The target is a GIY-YIG nuclease family protein from a Candidatus Bathyarchaeota archaeon. Its binding site spans helices, strands and loops, combining aromatic side chains with many positively charged ones and a few acidic ones.

Target sequence: MVKGVYVLAISVCRDAAAEIGALGLISFRKGIYAYVGSAQKGLESRLRRHFRKRKREFWHIDYLLSKPQANIVDVFYKEGGKREECRAAEMLAEESGFAVRGFGCSDCNCKSHLFFFENVEKLERICLALDFVPLSRQRVITLRNV

The starting design was a 65-residue minibinder with three helices: DEEDEDADERMIDRMHELLDFLAANMPGSRAYRRLKHLMDHPSDSADDEHREFGEIVRLVRELLQ

A model of the two together, with the target as the first chain:
């Protein structure tokens, strides 16, 4: 099974608060968020799950994405495993407006896997500089309709 | 493709069901503590959540046999 690292560009269309599992209540300012994750069982199936609103929550990102205010607007992908995931998180942290501390970090030294950005265009430039490949708009639309 | 998507969802559904069962019936067990720890400290890395959950399930099955 092919392993992949991905970045979700998530639009939060208005200020929201969500209970993020054991992290508790976290406030999310309106804007663009970048979430870094990896998929051990295959990228497409993991991404399809992220696009579903109705699901049992487990990962921190599940709790945010269950909110109607939070929607995936772009996806970026590259081959790699945990090392590449952590590297991407570090690089995104340096370029972000702020990091959501502790998000997605159970066994790594990264401070976060979820970051705030001014706009999606800045996020895209950084992902491309890190050798990520964007999913086509048609593919994103297809995943949203599953 | 359907089978790939189902694997994560099946694991997560089973995690919640087992957590409810253990909380109600075996709240002092090692299996409950391990499952609660796994669910309180999730990671989206390529780590072994599927493997750890499988080990917890086997532990519970042995305890109930």
């Amino acid at each position: 099974m092919v392993k992949g690292v991905y970045v979700l560009a998530i639009s939060v269309c208005r200020d929201a608060a969500a209970e993020i599992g054991a992290l508790g209540l976290i406030s999310f300012r309106k804007g663009i968020y970048a979430y870094v994750g990896s998929a051990q069982k295959g990228l497409e199936s993991r991404l399809r799950r992220h696009f579903r609103k109705r699901k049992r929550e487990f990962w921190h990102i599940d709790y945010l994405l269950s909110k109607p205010q939070a929607n995936i607007v772009d996806v970026f992908y590259k081959e790699g495993g945990k090392r590449e995931e952590c590297r991407a998180a570090e690089m995104l942290a340096e370029e972000s407006g702020f990091a959501v501390r502790g998000f997605g970090c159970s066994d790594c030294n990264c401070k976060s896997h979820l970051f705030f950005f001014e706009n999606v265009e800045k996020l895209e430039r950084i992902c491309l500089a890190l050798d990520f490949v964007p999913l086509s708009r048609q593919r994103v639309i297809t995943l949203r309709n599953v | 493709d359907e089978e790939d998507e189902d694997a994560d969802e099946r694991m997560i559904d089973r995690m919640h069901e087992l957590l409810d069962f253990l909380a109600a019936n075996m709240p002092g067990s090692r299996a409950y503590r391990r499952l609660k720890h796994l669910m309180d400290h999730p990671s989206d890395s390529a780590d072994d959540e599927h493997r750890e959950f499988g080990e917890i399930v086997r532990l519970v099955r042995e305890l109930l046999q």

All structures and binding effects described here were predicted by computer, and none was measured in a laboratory.

In the starting model, acidic residues in and before binder helix 1 paired with target Arg46, Arg49 and Arg52. Helix 1 and the loop between binder helices 2 and 3 both lay against target Phe58 and Trp59. Each round's substitutions were made on the running best, initially the starting design, and were carried forward only where stated.

## Round 1: His50Arg

With His50Arg in helix 3, the binder was predicted to bind about as tightly as before. The histidine had rested against target Lys41, whereas arginine found no lasting partner. Contacts appeared elsewhere with target Phe58 and Asp107, so the loss was probably either minor or offset.

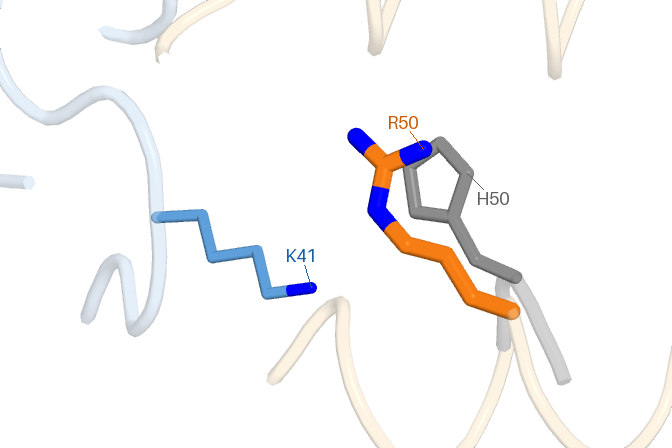
His50Arg near target Lys41, with the old side chain in gray, the new one in orange and target residues in blue. Each close-up shows one of several predicted models, with close polar atoms joined by dashes; the text counts only contacts that most of the models share.

## Round 2: Ile12Phe and Asp44Phe

Combining Ile12Phe in helix 1 with Asp44Phe in the loop gave a design predicted to bind more weakly. The isoleucine had touched target Arg56, Phe58 and Trp59, and the aspartate target Tyr35, but the variant could not be placed reliably. The bulky rings may have lacked room, though neither can be blamed individually.

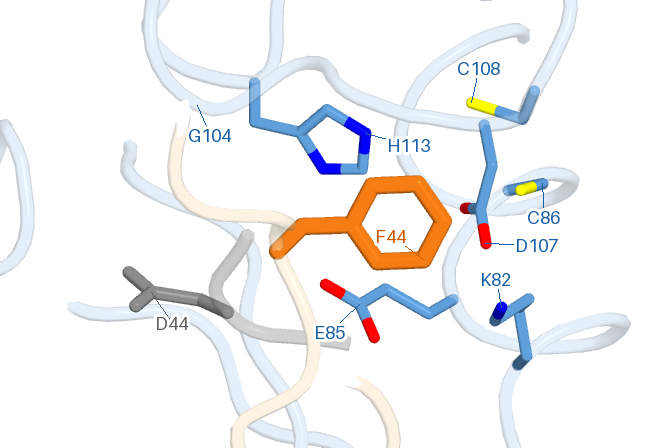
Asp44Phe with surrounding target residues, including Glu85, Gly104 and His113.

## Round 3: Glu49Val

Glu49Val, in helix 3, was predicted to bind much more tightly and became the running best. Glutamate had contacted target Phe58, while valine lay against both Phe58 and Trp59. A compact hydrophobic side chain probably suited these rings better than a carboxylate, which is costly to remove from water.

Elsewhere, binder Met39 gained contact with target Phe58, and backbone hydrogen bonds linked binder Asp40 to target His60 and binder Ala46 to target Ser38. Binder Ile12 lost touch with target Trp59.

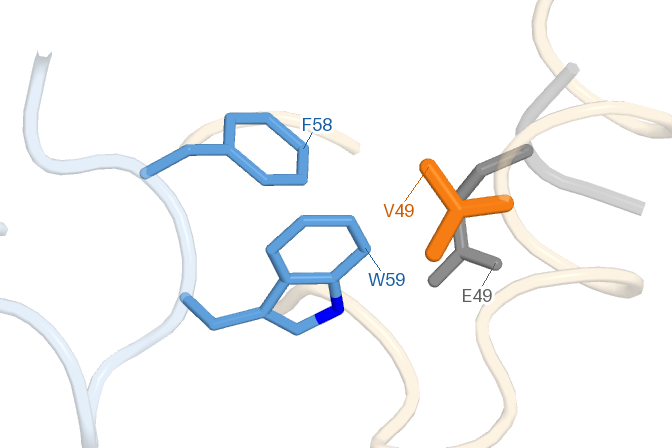
Glu49Val beside target Phe58 and Trp59.

## Round 4: Pro42Ala and Ser43Val

The loop substitutions Pro42Ala and Ser43Val were together predicted to make the design bind much more weakly. Proline had sat against target Phe58 and Trp59, and serine had made a backbone hydrogen bond to that tryptophan. No dependable binding arrangement remained. Proline restricts backbone motion, so its removal may have loosened the loop, although valine could also have contributed.

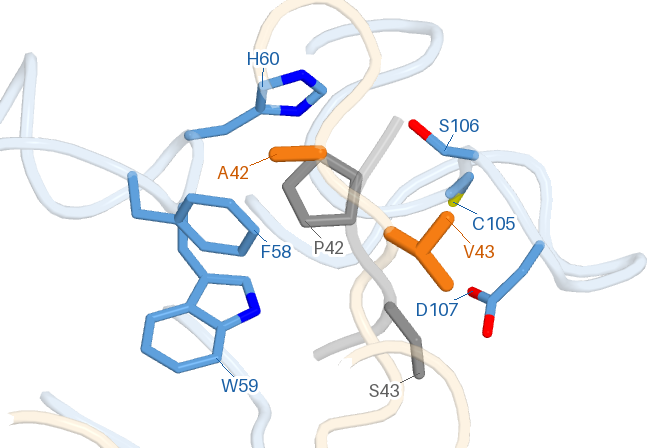
Pro42Ala and Ser43Val near target Phe58, Trp59, His60 and Ser106.

## Round 5: Met15Tyr and Asp48Gln

A variant carrying Met15Tyr in helix 1 and Asp48Gln in helix 3 was predicted to bind more weakly. Tyrosine kept methionine's contact with target Phe58, while glutamine exchanged a salt bridge to target Lys82 for contact with target Asp107. Binder Val49 also lost target Trp59. The larger ring might have disturbed packing there, but the substitutions' effects could not be separated.

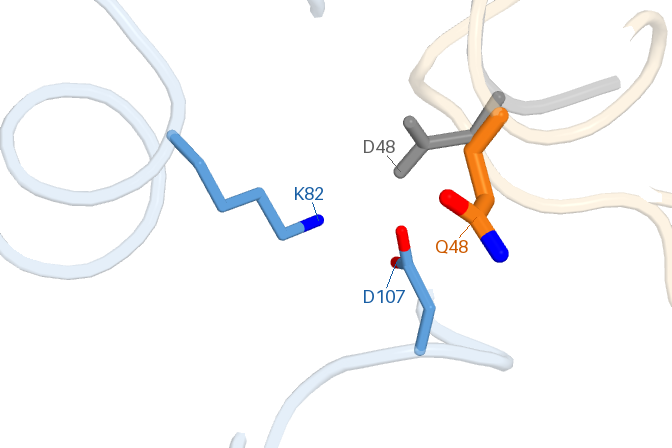
Asp48Gln with target Lys82 and Asp107.

## Round 6: Ile12Leu

After Ile12Leu in helix 1, the design was predicted to bind much more weakly. Leucine retained contact with target Phe58 but lost target Arg56. Farther away, binder Asp40 lost its hydrogen bond to target His60, and binder Asp44 its contacts with target Tyr35 and Ser38. Leucine matches isoleucine in size but branches farther from the backbone, suggesting that shape here influenced how the whole binder sat.

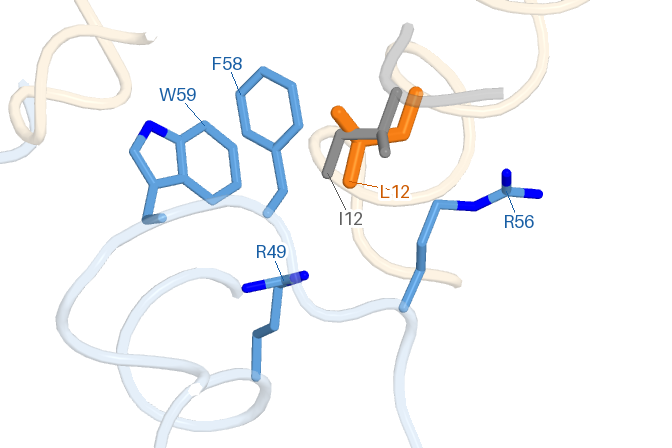
Ile12Leu among target Arg49, Arg56, Phe58 and Trp59.

## Round 7: Asp48Glu

Asp48Glu in helix 3 left predicted binding essentially unchanged. The longer acid still touched target Lys82 but lost the salt bridge and approached the negatively charged target Asp107. A new salt bridge between binder Glu5 and target Arg48 may have compensated.

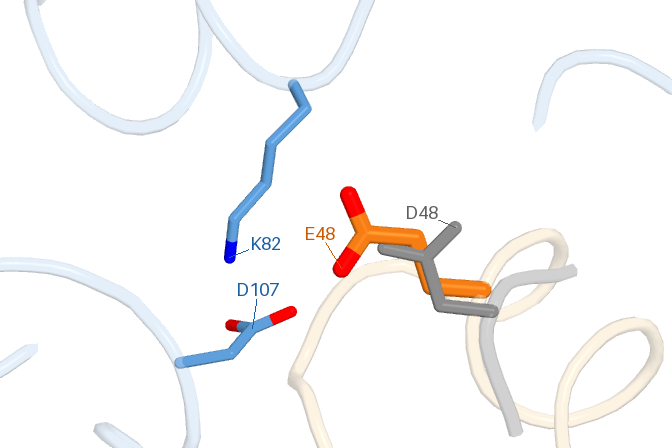
Asp48Glu near target Lys82 and Asp107.

## Round 8: Pro42Gln

The loop variant Pro42Gln was predicted to bind much more weakly. Without the proline that had met target Phe58 and Trp59, no trustworthy complex emerged. This single substitution isolated position 42: a flexible, polar side chain apparently could not replace a rigid ring that presents a nonpolar surface to aromatic partners.

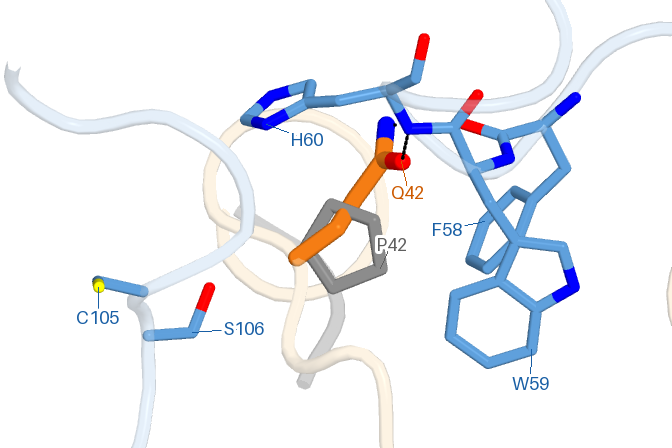
Pro42Gln beside target Phe58, Trp59 and His60.

## Round 9: Asp1Ala

At the binder's N-terminus, Asp1Ala made little difference to predicted binding. Neither residue engaged the target consistently, which probably explains the tolerance. A backbone hydrogen bond appeared between binder His41 and target Ser106 without evident benefit.

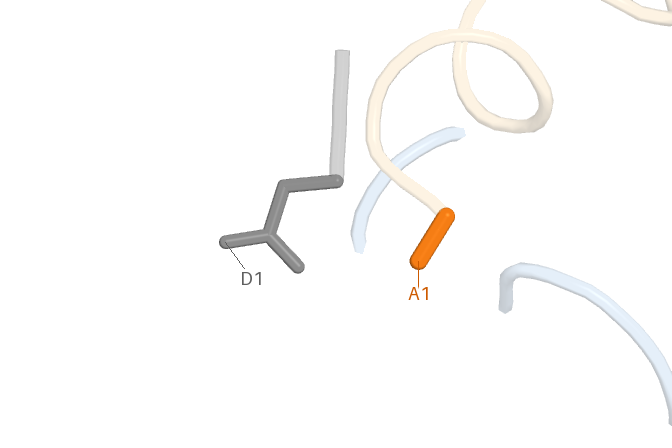
Asp1Ala, with the old binder overlaid on the new pose and no target residue near enough to draw.

## Round 10: Asp44Ser

With Asp44Ser in the loop, the design was predicted to bind more tightly, and the substitution joined Val49 in the running best. Aspartate had hydrogen-bonded to target Tyr35 and His113 but sat close to the like-charged target Glu85. Serine kept contact with Tyr35, the bond to His113 and a backbone pairing with target Ser38. It also hydrogen-bonded to Glu85 and to the backbones of target Val36 and Gly104.

A small, neutral hydroxyl thus seems to have turned repulsion into attraction. Elsewhere, binder Met11 reached target Trp59, binder Pro42 met target His60, and binder Ser45 hydrogen-bonded to target Ser38.

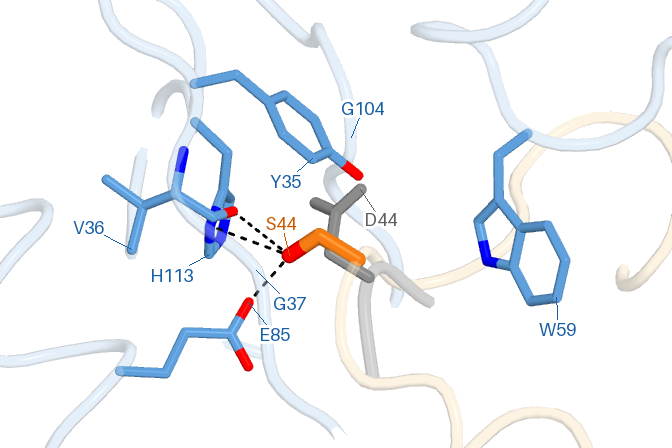
Asp44Ser among target Tyr35, Val36, Glu85, Gly104 and His113.

## Round 11: Pro42Val and Ser43Ala

Pairing Pro42Val with Ser43Ala produced a loop variant predicted to bind much more weakly. Proline had contacted target Phe58, Trp59 and His60, alongside serine's backbone bond to Trp59; afterward, the binder's placement was uncertain. Hydrophobicity alone may be insufficient at position 42, although the neighboring substitution clouds that inference.

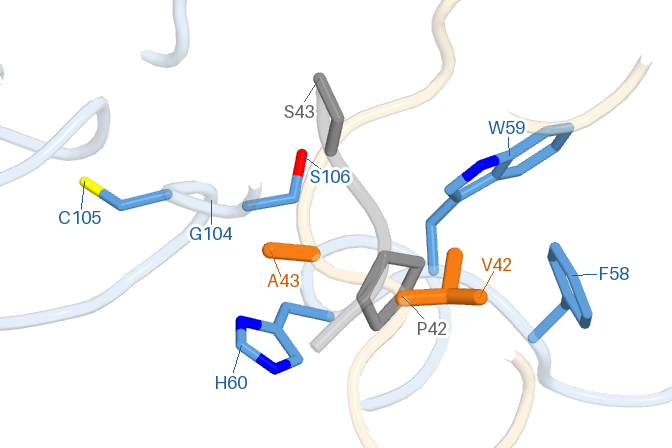
Pro42Val and Ser43Ala with target Phe58, Trp59, His60 and Cys105.

## Round 12: Asp8Glu

Asp8Glu, in helix 1, was predicted to bind much more weakly. Both acids formed a salt bridge with target Arg46 and touched target Trp59, so the local contacts did not explain the result. Elsewhere, binder Met11, Asp13 and Asp40 lost interactions with target Trp59, Arg56 and His60, respectively, while hydrogen bonds formed to target Glu57, Lys82 and Asp107. The extra length may have shifted the binder unfavorably.

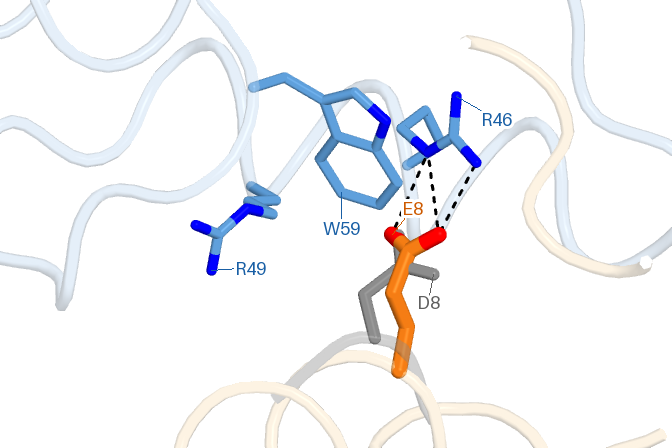
Asp8Glu beside target Arg46, Arg49 and Trp59.

## Round 13: Met39Ile

In helix 2, Met39Ile yielded a design predicted to bind more weakly. Methionine had leaned against target Phe58, which isoleucine only grazed. The shorter, branched side chain probably lacked the necessary reach.

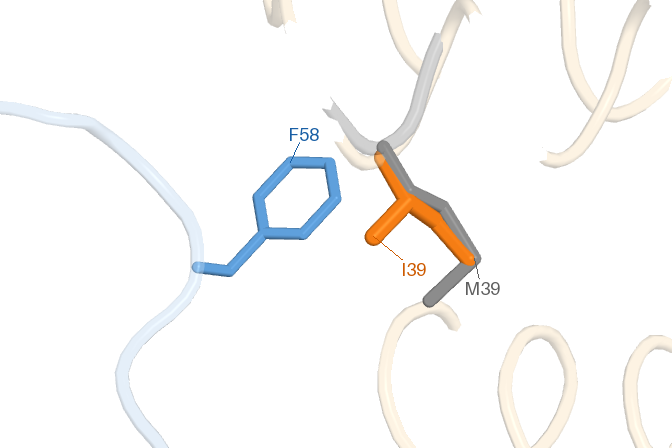
Met39Ile next to target Phe58.

## Round 14: Asp47Thr

The helix 3 variant Asp47Thr was predicted to bind about as tightly as the running best. Threonine preserved both the contact with target Gln40 and the hydrogen bond to its backbone, suggesting that negative charge was unnecessary here. Binder Ser45 lost its bond to target Ser38 at no apparent cost.

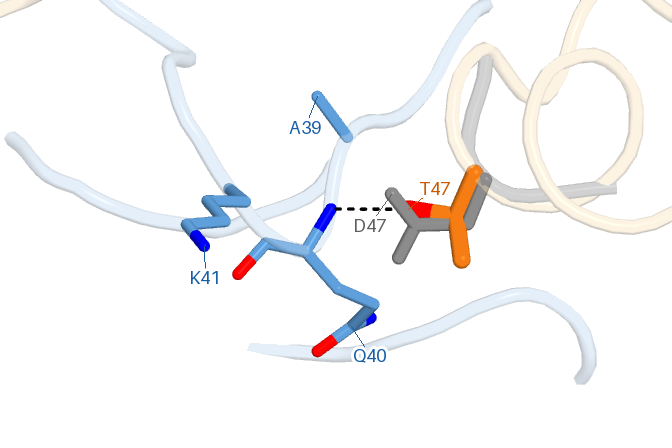
Asp47Thr alongside target Ala39, Gln40 and Lys41.

## Round 15: Pro42Arg and Ser45Val

With Pro42Arg and Ser45Val in the loop, the binder was predicted to bind much more weakly. Proline had nestled against target Phe58, Trp59 and His60, and serine had bonded to target Ser38, but the variant had no well-defined position on the target. The result fitted the earlier proline replacements, though valine's share remained unknown.

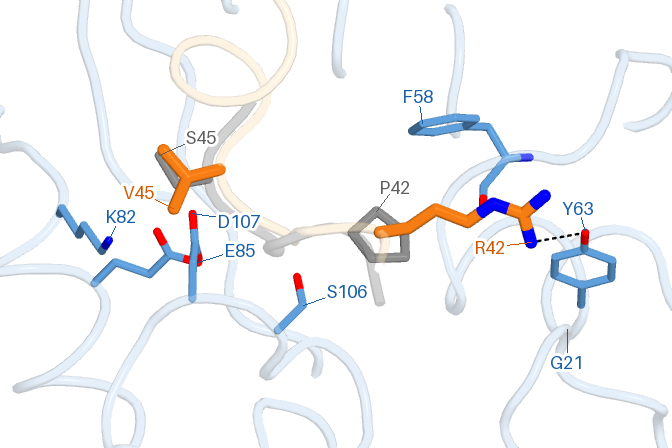
Pro42Arg and Ser45Val with target residues including Phe58, Tyr63, Lys82 and Glu85.

## Round 16: Ile12Val and Met15Ala

Ile12Val and Met15Ala, both in helix 1, gave a design predicted to bind more tightly, and both were carried forward. Valine kept isoleucine's contacts with target Arg56 and Phe58, while alanine largely gave up methionine's contact with that ring. Binder Met11 now reached Phe58, binder Glu9 lay against target Arg52, and binder His16 hydrogen-bonded to the backbone of target Glu57. The bond from binder Ser45 to target Ser38 disappeared.

Smaller side chains may have let the helix settle closer, and valine, unlike leucine, preserves branching next to the backbone. Neither substitution can be credited alone.

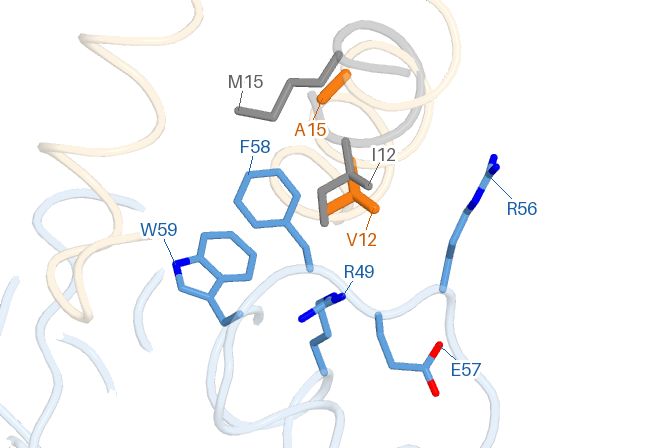
Ile12Val and Met15Ala near target Arg56, Glu57, Phe58 and Trp59.

## Round 17: Ser45Asn

Predicted binding held roughly level with Ser45Asn in the loop. Serine had only brushed target Ser38 and Glu85, whereas asparagine hydrogen-bonded to Ser38. Any gain may have been canceled as binder Glu9 and Ser44 lost packing against target Arg52 and Gly104, respectively.

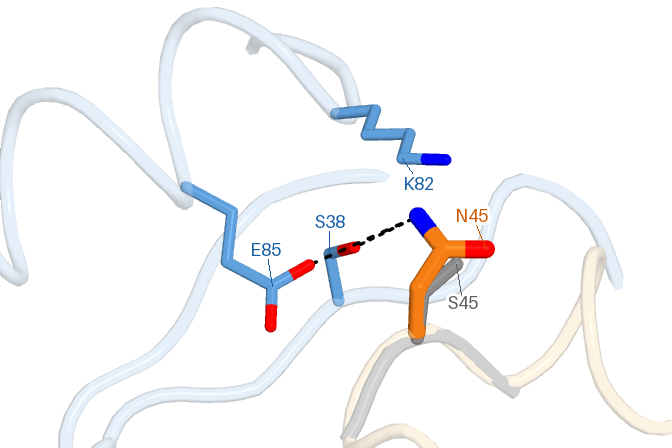
Ser45Asn with target Ser38, Lys82 and Glu85.

## Round 18: His37Arg

His37Arg, in helix 2, was predicted to bind with similar strength. Histidine had hydrogen-bonded to target Asp107, but arginine made no persistent contact despite its complementary charge. Packing between binder Glu9 and target Arg52 also lapsed, so neither interaction appeared essential.

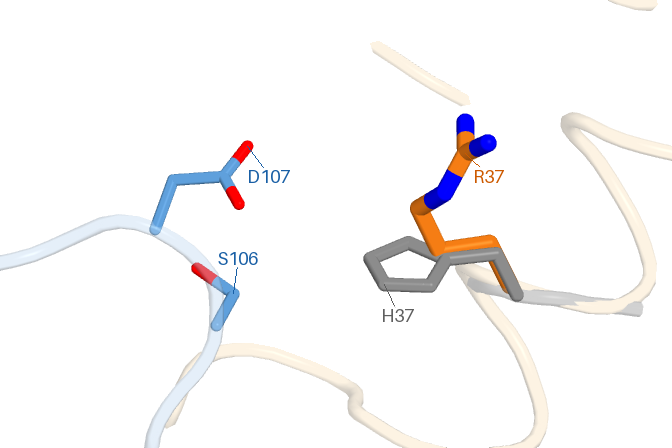
His37Arg near target Ser106 and Asp107.

## Round 19: Phe21Tyr

Phe21Tyr in helix 1 had no clear effect on predicted binding. Neither ring held a contact with the target, so the added hydroxyl presumably had little to offer. Binder Val12 gained contact with target Trp59, while binder Glu9 lost its packing against target Arg52.

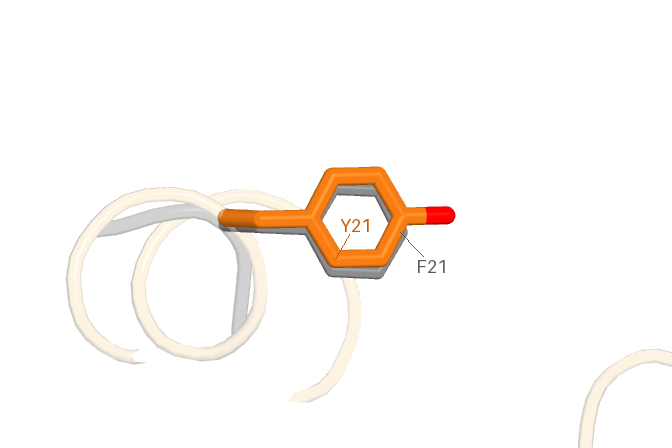
Phe21Tyr, with no target residue close enough to show.

## The final design

The overall best came from round 16 and carried Ile12Val, Met15Ala, Asp44Ser and Glu49Val. It was predicted to bind much more tightly than the starting design, with an interface modeled at high confidence.

Final sequence: DEEDEDADERMVDRAHELLDFLAANMPGSRAYRRLKHLMDHPSSSADDVHREFGEIVRLVRELLQ

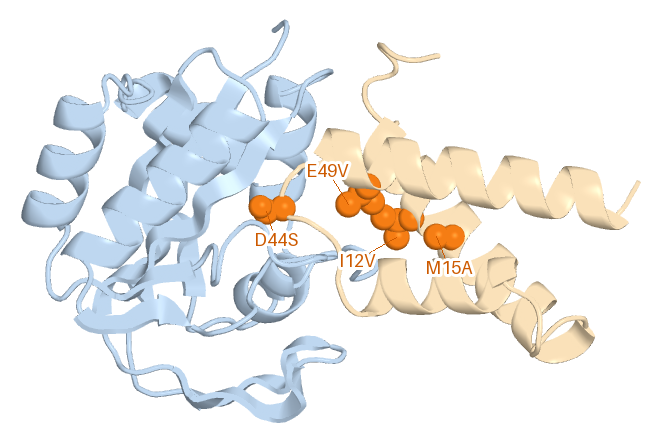
The final complex, with the target in pale blue, the binder in pale orange and side chains that differ from the start as orange spheres.

## What this target wants from a binder

The predictions favored a closely fitted nonpolar surface around target Phe58 and Trp59. On the binder, that meant proline at 42, valine rather than glutamate at 49, and methionine's reach at 39, with Met11 alongside. Position 12 suited a side chain branched next to the backbone, and did best as valine paired with alanine at 15.

Among polar positions, the models preferred a small, neutral hydrogen-bonding residue at binder position 44, facing target Glu85 and His113. Binder Asp8 and Glu9 complemented target Arg46, Arg49 and Arg52, with the shorter acid strongly favored at 8. Binder positions 1, 21, 37, 45, 47, 48 and 50 each tolerated the single substitution tried, without clear gain.

The predictions argued most consistently against replacing binder Pro42. Added aromatic bulk at binder positions 12, 15 and 44 also looked unfavorable, though it was tested only in paired substitutions. Even chemically similar replacements called for caution, since Ile12Leu and Asp8Glu each greatly weakened predicted binding.